Target, Helicobacter acylphosphatase: MIKTLKIKVTGKVQGVGYRKFSKAKADALKITGWSKNLSDGSVEIYAQGDGVHLENFLSLLKTGPIKAQVEDVKFETIADQNFSHFEILE

Starting antibody Fv (chains H: and L:, each numbered sequentially; target residues take no prefix): VH: QVQLVQSGAEVKKPGASVKVSCKASGYTNLYFFINWVRQAPRQGLEWMGMIALADDLTRYAQKFKDRVTMTRDTSTSTVYMELSSLRSEDTAVYYCARPGQSETPSERLEYWGQGTLVTVSS VL: DIVMTQTPLSLSVTPGQPASISCRSSESLQVSEGFTTLYWYLHKPGQPPQLLIYLASNRESGVPDRFSGSGSGTDFTLKISRVEAEDVGVYYCMQNKRIPMTFGGGTKVEIK

Predicted structure:
């Protein structure tokens, strides 16, 4: 079943390759959406895909790339949106 | 059905290494983390680390990071946990475990291997 | 690391009587509304750990309804309304909000 999550990642997660990591994993899991650095130091992610793949994706986001120190991965289910791919937003 | 089958019991001497296997079957994707949890006699459960089967992404508990190595063989859907420089305190039952397949994320460890007894004695 | 503290360390329960196990975390386990990353396991000798409760209050499929989980934030409770012989074992709470995943020290439940 396709679901859409709005995700906020906090911790040492900017300047450590987090968005590149998120895109690589999203592409592998056929997840569409985007990732963006927020001014408060967090990373915001919209992720749409199969519910099982989204569970995998959340586990990967909690792990993060080697240089990241992930504190929290908060999420909520939101209304489906139309995304064609997963992109990094500036 | 997801099943996790582990290698058999082992007896080791202090200073040796042990490599425990965990073969997964019934998977529809390979991105779930396989977690390793152990229980020493008269002790509680202790998380050691995890590995993703698909891409070799690993994370180790700080206590074990200098002695544990987790690897995978995707062709056989098998992960391995190797613990080196064994001490008597490493005598334990070692379990592999992974999350279930669910429409709603829950991050619960639903499937467990049968356990592998590793005995470290001189 | 998030420290998980369980009380009591052991319970001796007359068959058919209730049991209550407390778990406290060193920080809130709430990730989002309706998503509190607290889990309860039963570990019986000779068997792997069995998941009982996920996300603080949800019973895993096949777990009898005499088991219930409650709590929020940092304080959680597992209740067994009527303890049966098959419930003997060591109960653990576990958090999966942050790596490393951590367990409580365990609560041994015995029949007597």
């Amino acid at each position: 079943m396709i679901k859409t999550l709005k995700i906020k990642v906090t911790g040492k997660v900017q300047g450590v390759g987090y968005r590149k990591f998120s895109k690589a994993k999203a592409d592998a899991l056929k997840i569409t959406g985007w990732s963006k650095n927020l001014s408060d130091g967090s990373v915001e992610i919209y992720a749409q895909g199969d519910g099982v793949h989204l569970e995998n994706f959340l586990s990967l986001l909690k792990t993060g790339p080697i240089k990241a120190q992930v504190e929290d991965v908060k999420f909520e289910t939101i209304a489906d949106q139309n995304f064609s791919h997963f992109e990094i937003l500036e | 059905q997801v099943q996790l089958v582990q290698s058999g019991a082992e007896v080791k001497k202090p200073g040796a290494s042990v490599k425990v296997s965990c073969k997964a079957s019934g998977y529809t994707n390979l991105y779930f983390f396989i977690n390793w949890v152990r229980q020493a006699p008269r002790q509680g459960l202790e998380w050691m680390g995890m590995i993703a089967l698909a891409d070799d992404l690993t994370r180790y508990a700080q206590k074990f990071k200098d002695r544990v190595t987790m690897t995978r063989d995707t062709s056989t859907s098998t992960v391995y946990m190797e613990l080196s420089s064994l001490r008597s305190e490493d005598t334990a039952v070692y379990y592999c475990a992974r999350p279930g397949q669910s429409e709603t994320p829950s991050e619960r460890l639903e499937y467990w291997g049968q356990g592998t007894l590793v005995t470290v004695s001189s | 690391d998030i420290v998980m503290t369980q009380t009591p360390l052991s319970l001796s329960v007359t068959p058919g009587q209730p049991a209550s196990i407390s778990c406290r975390s060193s920080e809130s386990l709430q990730v989002s509304e309706g998503f509190t990353t607290l889990y309860w396991y039963l570990h019986k000798p000779g068997q792997p750990p069995q998941l009982l409760i996920y996300l603080a209050s949800n019973r895993e499929s096949g777990v009898p309804d005499r088991f219930s989980g409650s709590g929020s934030g940092t304080d959680f409770t597992l209740k067994i309304s009527r303890v049966e012989a098959e419930d003997v074992g060591v109960y653990y709470c576990m958090q999966n909000k942050r790596i490393p995943m951590t367990f409580g020290g365990g609560t041994k439940v015995e029949i007597k």

All structures and outcomes here are computed predictions, with no laboratory measurement behind them.

## Mutant 1

Problem: The starting design is our first template. H:Asn29 and H:Ser102 graze the target, H:Pro105 rests against Glu55 and Leu58, and L:Arg98 bonds to Glu71's backbone and Asp72. How does a mutant with H:N29Y, H:S102N, H:P105R and L:R98H compare in predicted affinity?

Solution: It falls far short. No reliable complex emerges, and no single substitution can be blamed.

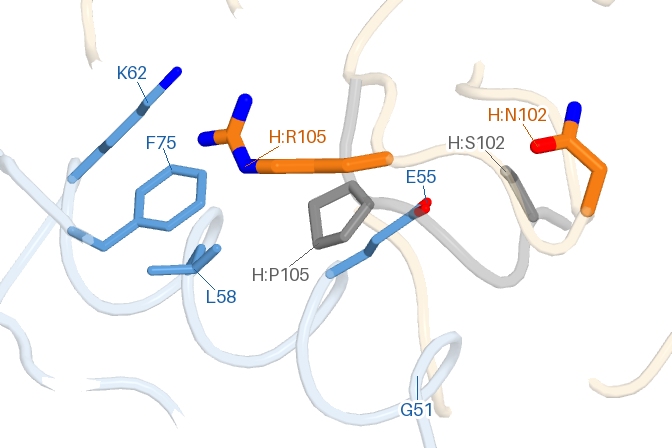
H:P105R and H:S102N (old side chains gray, new orange) are shown with target Gly51, Glu55, Leu58, Lys62 and Phe75 (blue). Here and below, any dashes link polar atoms that lie close in one sampled model; the description keeps to bonds found in a majority of the models.

## Mutant 2

Problem: H:Phe33 lies against Ser59, Leu60 and Thr63, while H:Asp55 forms a salt bridge with Lys25. Where does H:F33W with H:D55W land relative to the template?

Solution: Far below it in the prediction, with no dependable placement. Tryptophan cannot keep the salt bridge and may crowd either site.

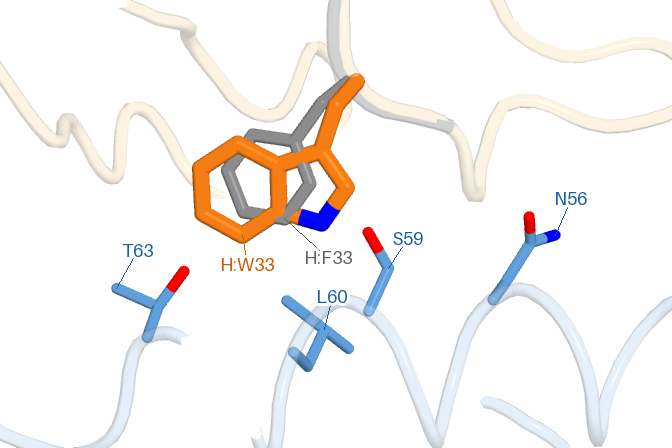
H:F33W is shown with Asn56, Ser59, Leu60 and Thr63.

## Mutant 3

Problem: H:Arg59 hydrogen-bonds to the backbone of Thr63, Gly64 and Pro65, and L:Val31 touches Lys74 and Phe75. Is predicted binding worse after H:R59E and L:V31M?

Solution: Yes, it is worse, and the pose is uncertain. Glutamate cannot donate arginine's hydrogen bonds, though the methionine may also contribute.

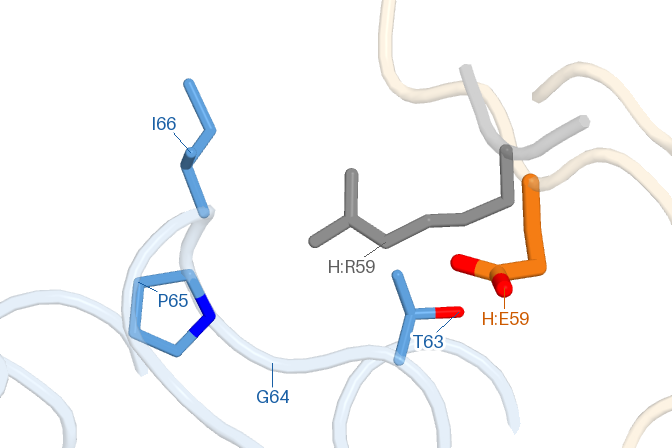
H:R59E is shown with Thr63, Gly64, Pro65 and Ile66.

## Mutant 4

Problem: H:Ser106 brushes Glu55, and L:Met101 has no consistent contact. Where does H:S106G with L:M101Y land?

Solution: It is predicted above the template and replaces it. H:Gly106 still only brushes Glu55, but L:Tyr101 hydrogen-bonds to Lys62. H:Glu103 gains contacts with Met1 and Gly51, while some packing elsewhere is lost. The new hydroxyl, a freer loop or both could be responsible.

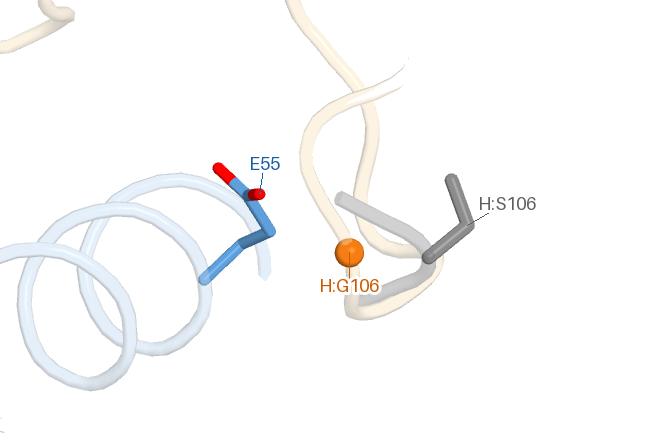
H:S106G is shown with Glu55.

## Mutant 5

Problem: H:Pro105 now rests against Leu58 and Phe75. How does H:P105G compare with the template in expected affinity?

Solution: It outperforms it by a wide margin and is kept. Glycine merely skims Glu55, H:Tyr31 regains Ala28, and H:Glu107 loses its Lys62 salt bridge. These contacts do not explain the gain; removing proline's ring may let the loop settle better.

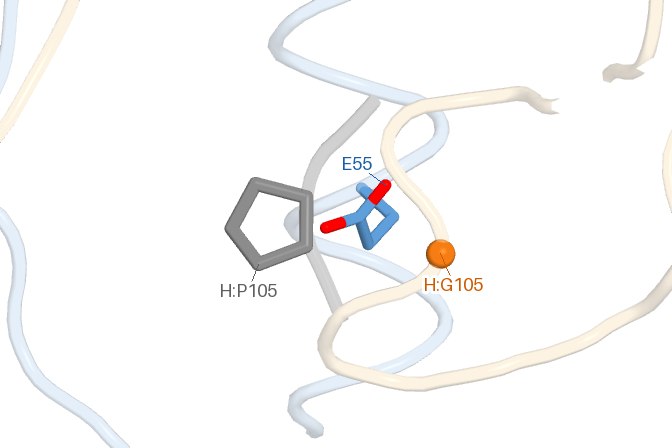
H:P105G is shown with Glu55, the old binder laid onto the new pose.

## Mutant 6

Problem: H:Ser102 lightly touches Gly51, Val52 and Glu55. Is the antibody predicted to be a worse binder after H:S102V?

Solution: Yes, far worse, with no trustworthy pose. A branched, nonpolar side chain may fit poorly where a small hydroxyl sat.

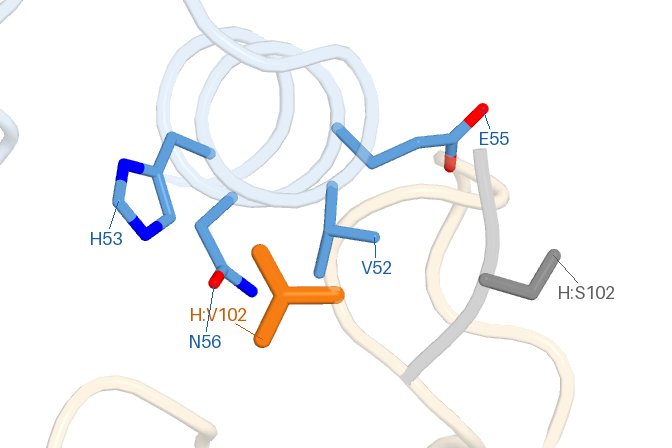
H:S102V, overlaid on the earlier pose, is shown with Val52, His53, Glu55 and Asn56.

## Mutant 7

Problem: L:Thr37 makes no lasting target contact. How does L:T37A compare with the template in modelled affinity?

Solution: It falls far short and cannot be placed reliably. Target contacts offer no explanation; the threonine may support neighbouring loops.

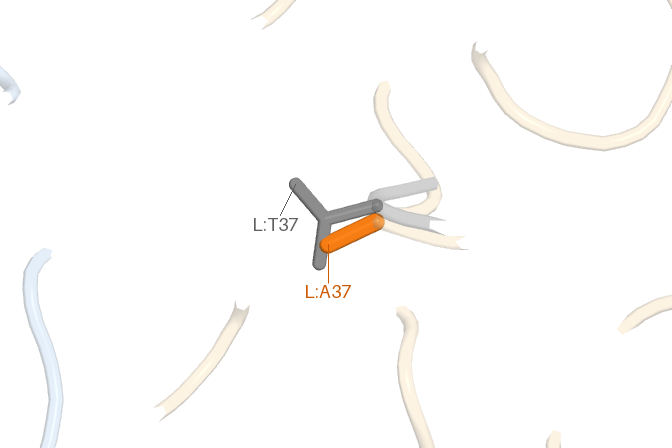
L:T37A is overlaid on the earlier pose, with no target residue close enough to draw.

## Mutant 8

Problem: H:Thr104 just reaches Lys3 and Glu55. Where does H:T104L land in the prediction?

Solution: Above the template, which it replaces. Leucine packs against both residues, and its backbone hydrogen-bonds to Glu55, as does H:Ser102. The longer hydrophobic side chain probably covers the carbon stretches of these charged residues.

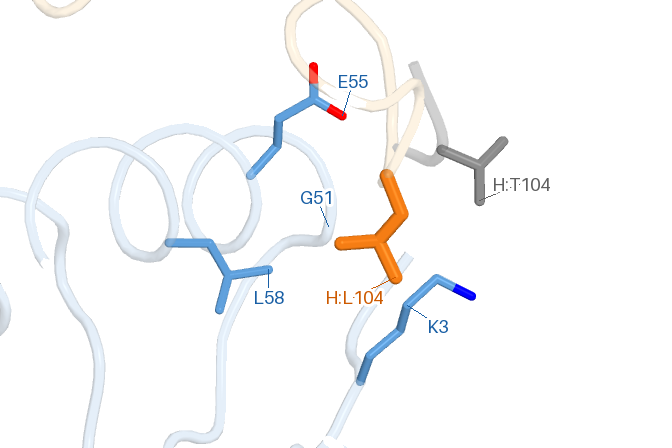
H:T104L is shown with Lys3, Gly51, Glu55 and Leu58.

## Mutant 9

Problem: H:Tyr31 covers Ala28, Leu29 and Asn56. H:Glu103 bonds to Met1's backbone and touches Gly51 and Val52, near the like-charged Asp50. Is predicted binding worse after H:Y31E and H:E103D?

Solution: No, it is about the same, and the template stays. H:Glu31 keeps only Leu29, while H:Asp103 touches Gly51 and forms a salt bridge with Lys3, perhaps offsetting the lost packing.

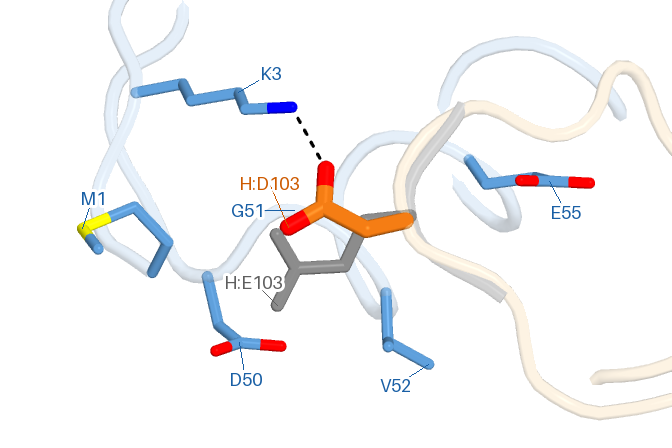
H:E103D is shown with Met1, Lys3, Asp50, Gly51, Val52 and Glu55.

## Mutant 10

Problem: H:Asn29 grazes Val52 and Asn56, H:Glu103 bonds to Met1, H:Gly105's backbone bonds to Glu55, and L:Phe35 meets Phe75. How does combining H:N29S, H:E103S, H:G105S and L:F35Y compare in predicted affinity?

Solution: It matches the template closely and is not kept. H:Ser29 hydrogen-bonds to Asn56 and L:Tyr35 to Glu55. H:Ser105 preserves the backbone bond, but H:Ser103 loses Met1. Gains and losses may cancel.

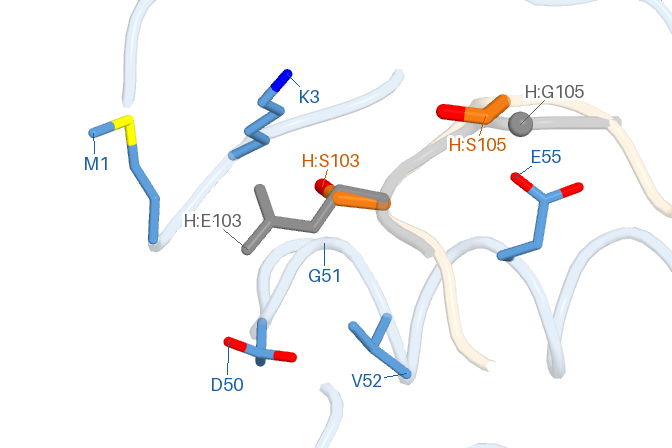
H:E103S and H:G105S are shown with Met1, Lys3, Asp50, Gly51, Val52 and Glu55.

## Mutant 11

Problem: H:Asn29 grazes the target, L:Ser32 bonds to Phe75's backbone, and the backbones of H:Gly106 and L:Asn96 bond to Glu55 and Lys62, respectively. Where do H:N29D, H:G106K, L:S32G and L:N96L together land?

Solution: Far below the template in predicted binding. L:Leu96 keeps its bond, but H:Lys106 and L:Gly32 lose theirs, and H:Asp29 makes no stable contact. H:Ser102 and H:Glu103 also lose hydrogen bonds, suggesting a disturbed loop.

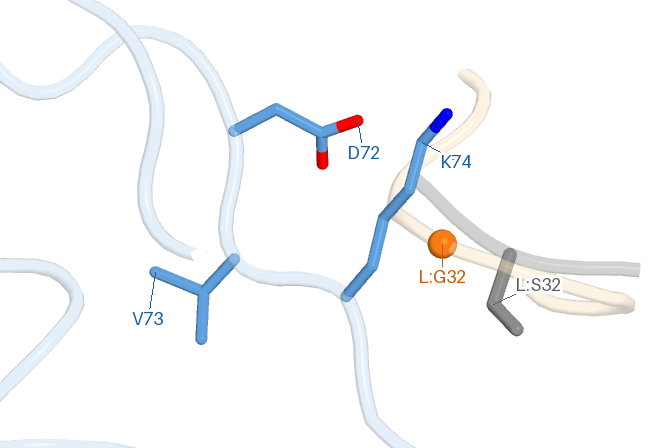
L:S32G is shown with Asp72, Val73 and Lys74, the old binder laid onto the new pose.

## Mutant 12

Problem: H:Glu107 packs against Glu55 and Ser59, and hydrogen-bonds to Asn56 and, through its backbone, to Glu55. Is expected binding worse after H:E107D?

Solution: No, it is about the same, so the template stays. Aspartate bonds to Ser59 instead of Asn56 and keeps the backbone bond, which may matter more than side-chain length.

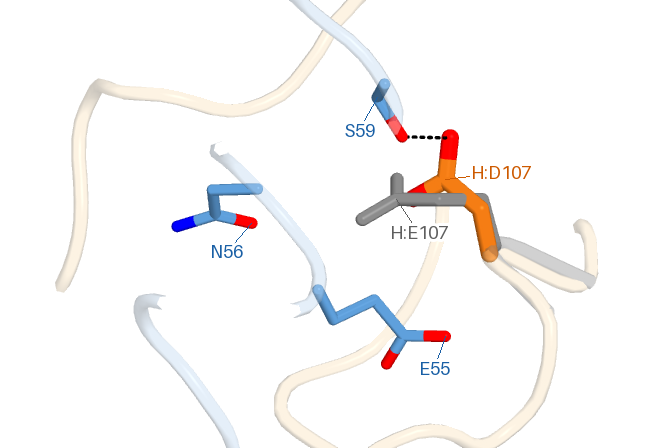
H:E107D is shown with Glu55, Asn56 and Ser59.

## Mutant 13

Problem: H:Asn29 skims Val52 and Asn56, and L:Phe35 leans on Phe75. How does H:N29F with L:F35Q compare in computed affinity?

Solution: It closely matches the template, which is retained. H:Phe29 finds no steady partner and a few contacts elsewhere lapse, but L:Gln35 still meets Phe75. That contact apparently needs no aromatic ring on the binder.

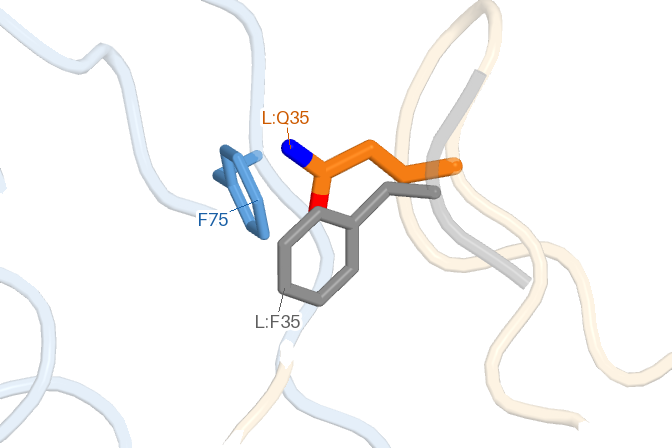
L:F35Q is shown with Phe75.

## Mutant 14

Problem: H:Tyr31 covers Ala28 and Leu29 and shares Asn56 with H:Phe32. L:Ser32 bonds to Phe75, and L:Asn96 to Lys62. Where do H:Y31A, H:F32I, L:S32K and L:N96Y together land?

Solution: Far below the template in the prediction, without a credible pose. Lost aromatic packing and light-chain crowding are both plausible causes.

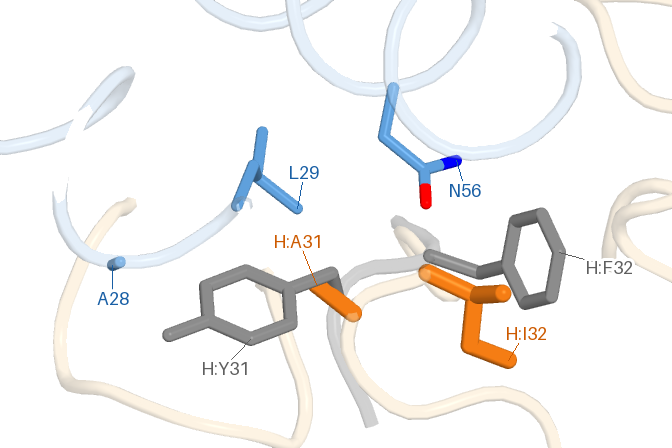
H:Y31A and H:F32I, overlaid on the earlier pose, are shown with Ala28, Leu29 and Asn56.

## Mutant 15

Problem: L:Arg98 lies against Glu71, bonds to its backbone and forms a salt bridge with Asp72. Is predicted binding worse after L:R98H alone?

Solution: Yes, far worse. Histidine keeps the hydrogen bond but loses the packing and salt bridge, and some heavy-chain contacts disappear. Shorter and mostly neutral, it probably suits this acidic patch poorly.

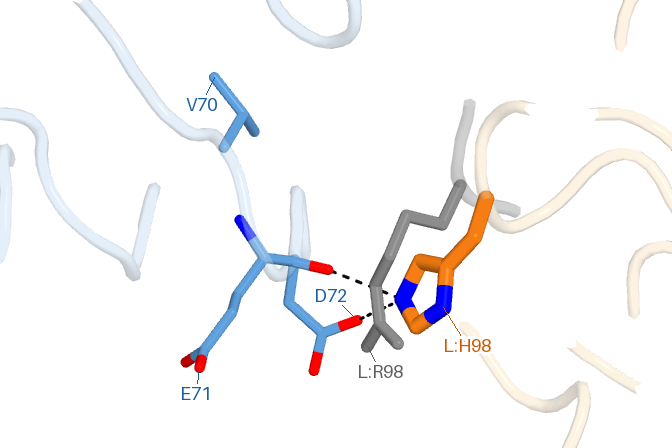
L:R98H is shown with Val70, Glu71 and Asp72.

## Mutant 16

Problem: H:Met50 brushes Thr63, H:Ala52 has no regular contact, L:Glu27 sits near the like-charged Asp72, and L:Arg98 holds Glu71 and Asp72. How does combining H:M50L, H:A52L, L:E27R and L:R98K compare in predicted affinity?

Solution: It outperforms the template and is kept. L:Arg27 and L:Lys98 both form salt bridges with Glu71, while H:Leu50 and H:Leu52 only graze Thr63 and Leu60, respectively. Better charge matching is a likely reason, although no substitution is tested alone.

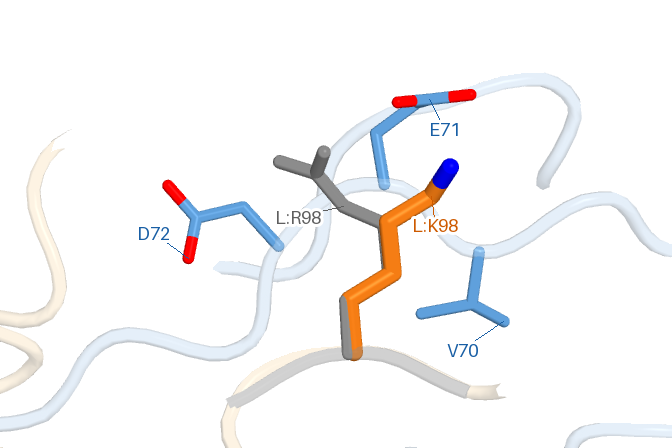
L:R98K is shown with Val70, Glu71 and Asp72.

## What the predictions favor

Mutant 16 is the best overall, with a confidently modelled interface and far better predicted binding than the start. It carries H:M50L, H:A52L, H:T104L, H:P105G, H:S106G, L:E27R, L:R98K and L:M101Y.

Its sequence: VH: QVQLVQSGAEVKKPGASVKVSCKASGYTNLYFFINWVRQAPRQGLEWMGLILLADDLTRYAQKFKDRVTMTRDTSTSTVYMELSSLRSEDTAVYYCARPGQSELGGERLEYWGQGTLVTVSS VL: DIVMTQTPLSLSVTPGQPASISCRSSRSLQVSEGFTTLYWYLHKPGQPPQLLIYLASNRESGVPDRFSGSGSGTDFTLKISRVEAEDVGVYYCMQNKKIPYTFGGGTKVEIK

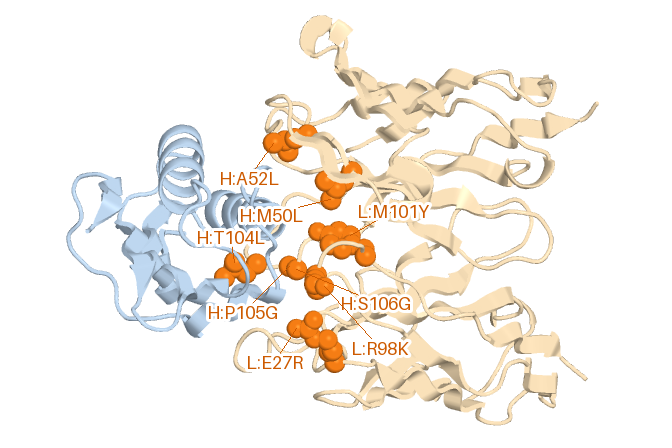
The whole final complex is shown with the target pale blue, the binder pale orange and side chains that differ from the start as orange spheres.

Around Glu55, the predictions favor a heavy-chain loop that offers backbone hydrogen bonds from H:104 through H:107. Leucine at H:104, glycine rather than proline at H:105 and serine rather than valine at H:102 each have support from a single substitution.

Near Glu71 and Asp72, they favor positive side chains at L:27, L:97 and L:98. Aromatic residues at H:31 to H:33 cover the target's helices, and L:Val31 and L:Ser32 hold Phe75. H:Asp55 pairs with Lys25, H:Arg59 with the backbone of Thr63 and Gly64, and L:Tyr101 with Lys62. Most of these preferences rest on modelled contacts and grouped substitutions, so they are less certain.

H:29, H:103, H:107 and L:35 appear to tolerate some variation, as does H:31 in one pairing. The predictions argue against giving up the positive charge at L:98, trimming L:Thr37 to alanine despite its lack of target contact, and, more tentatively, adding bulk at H:105 or H:106.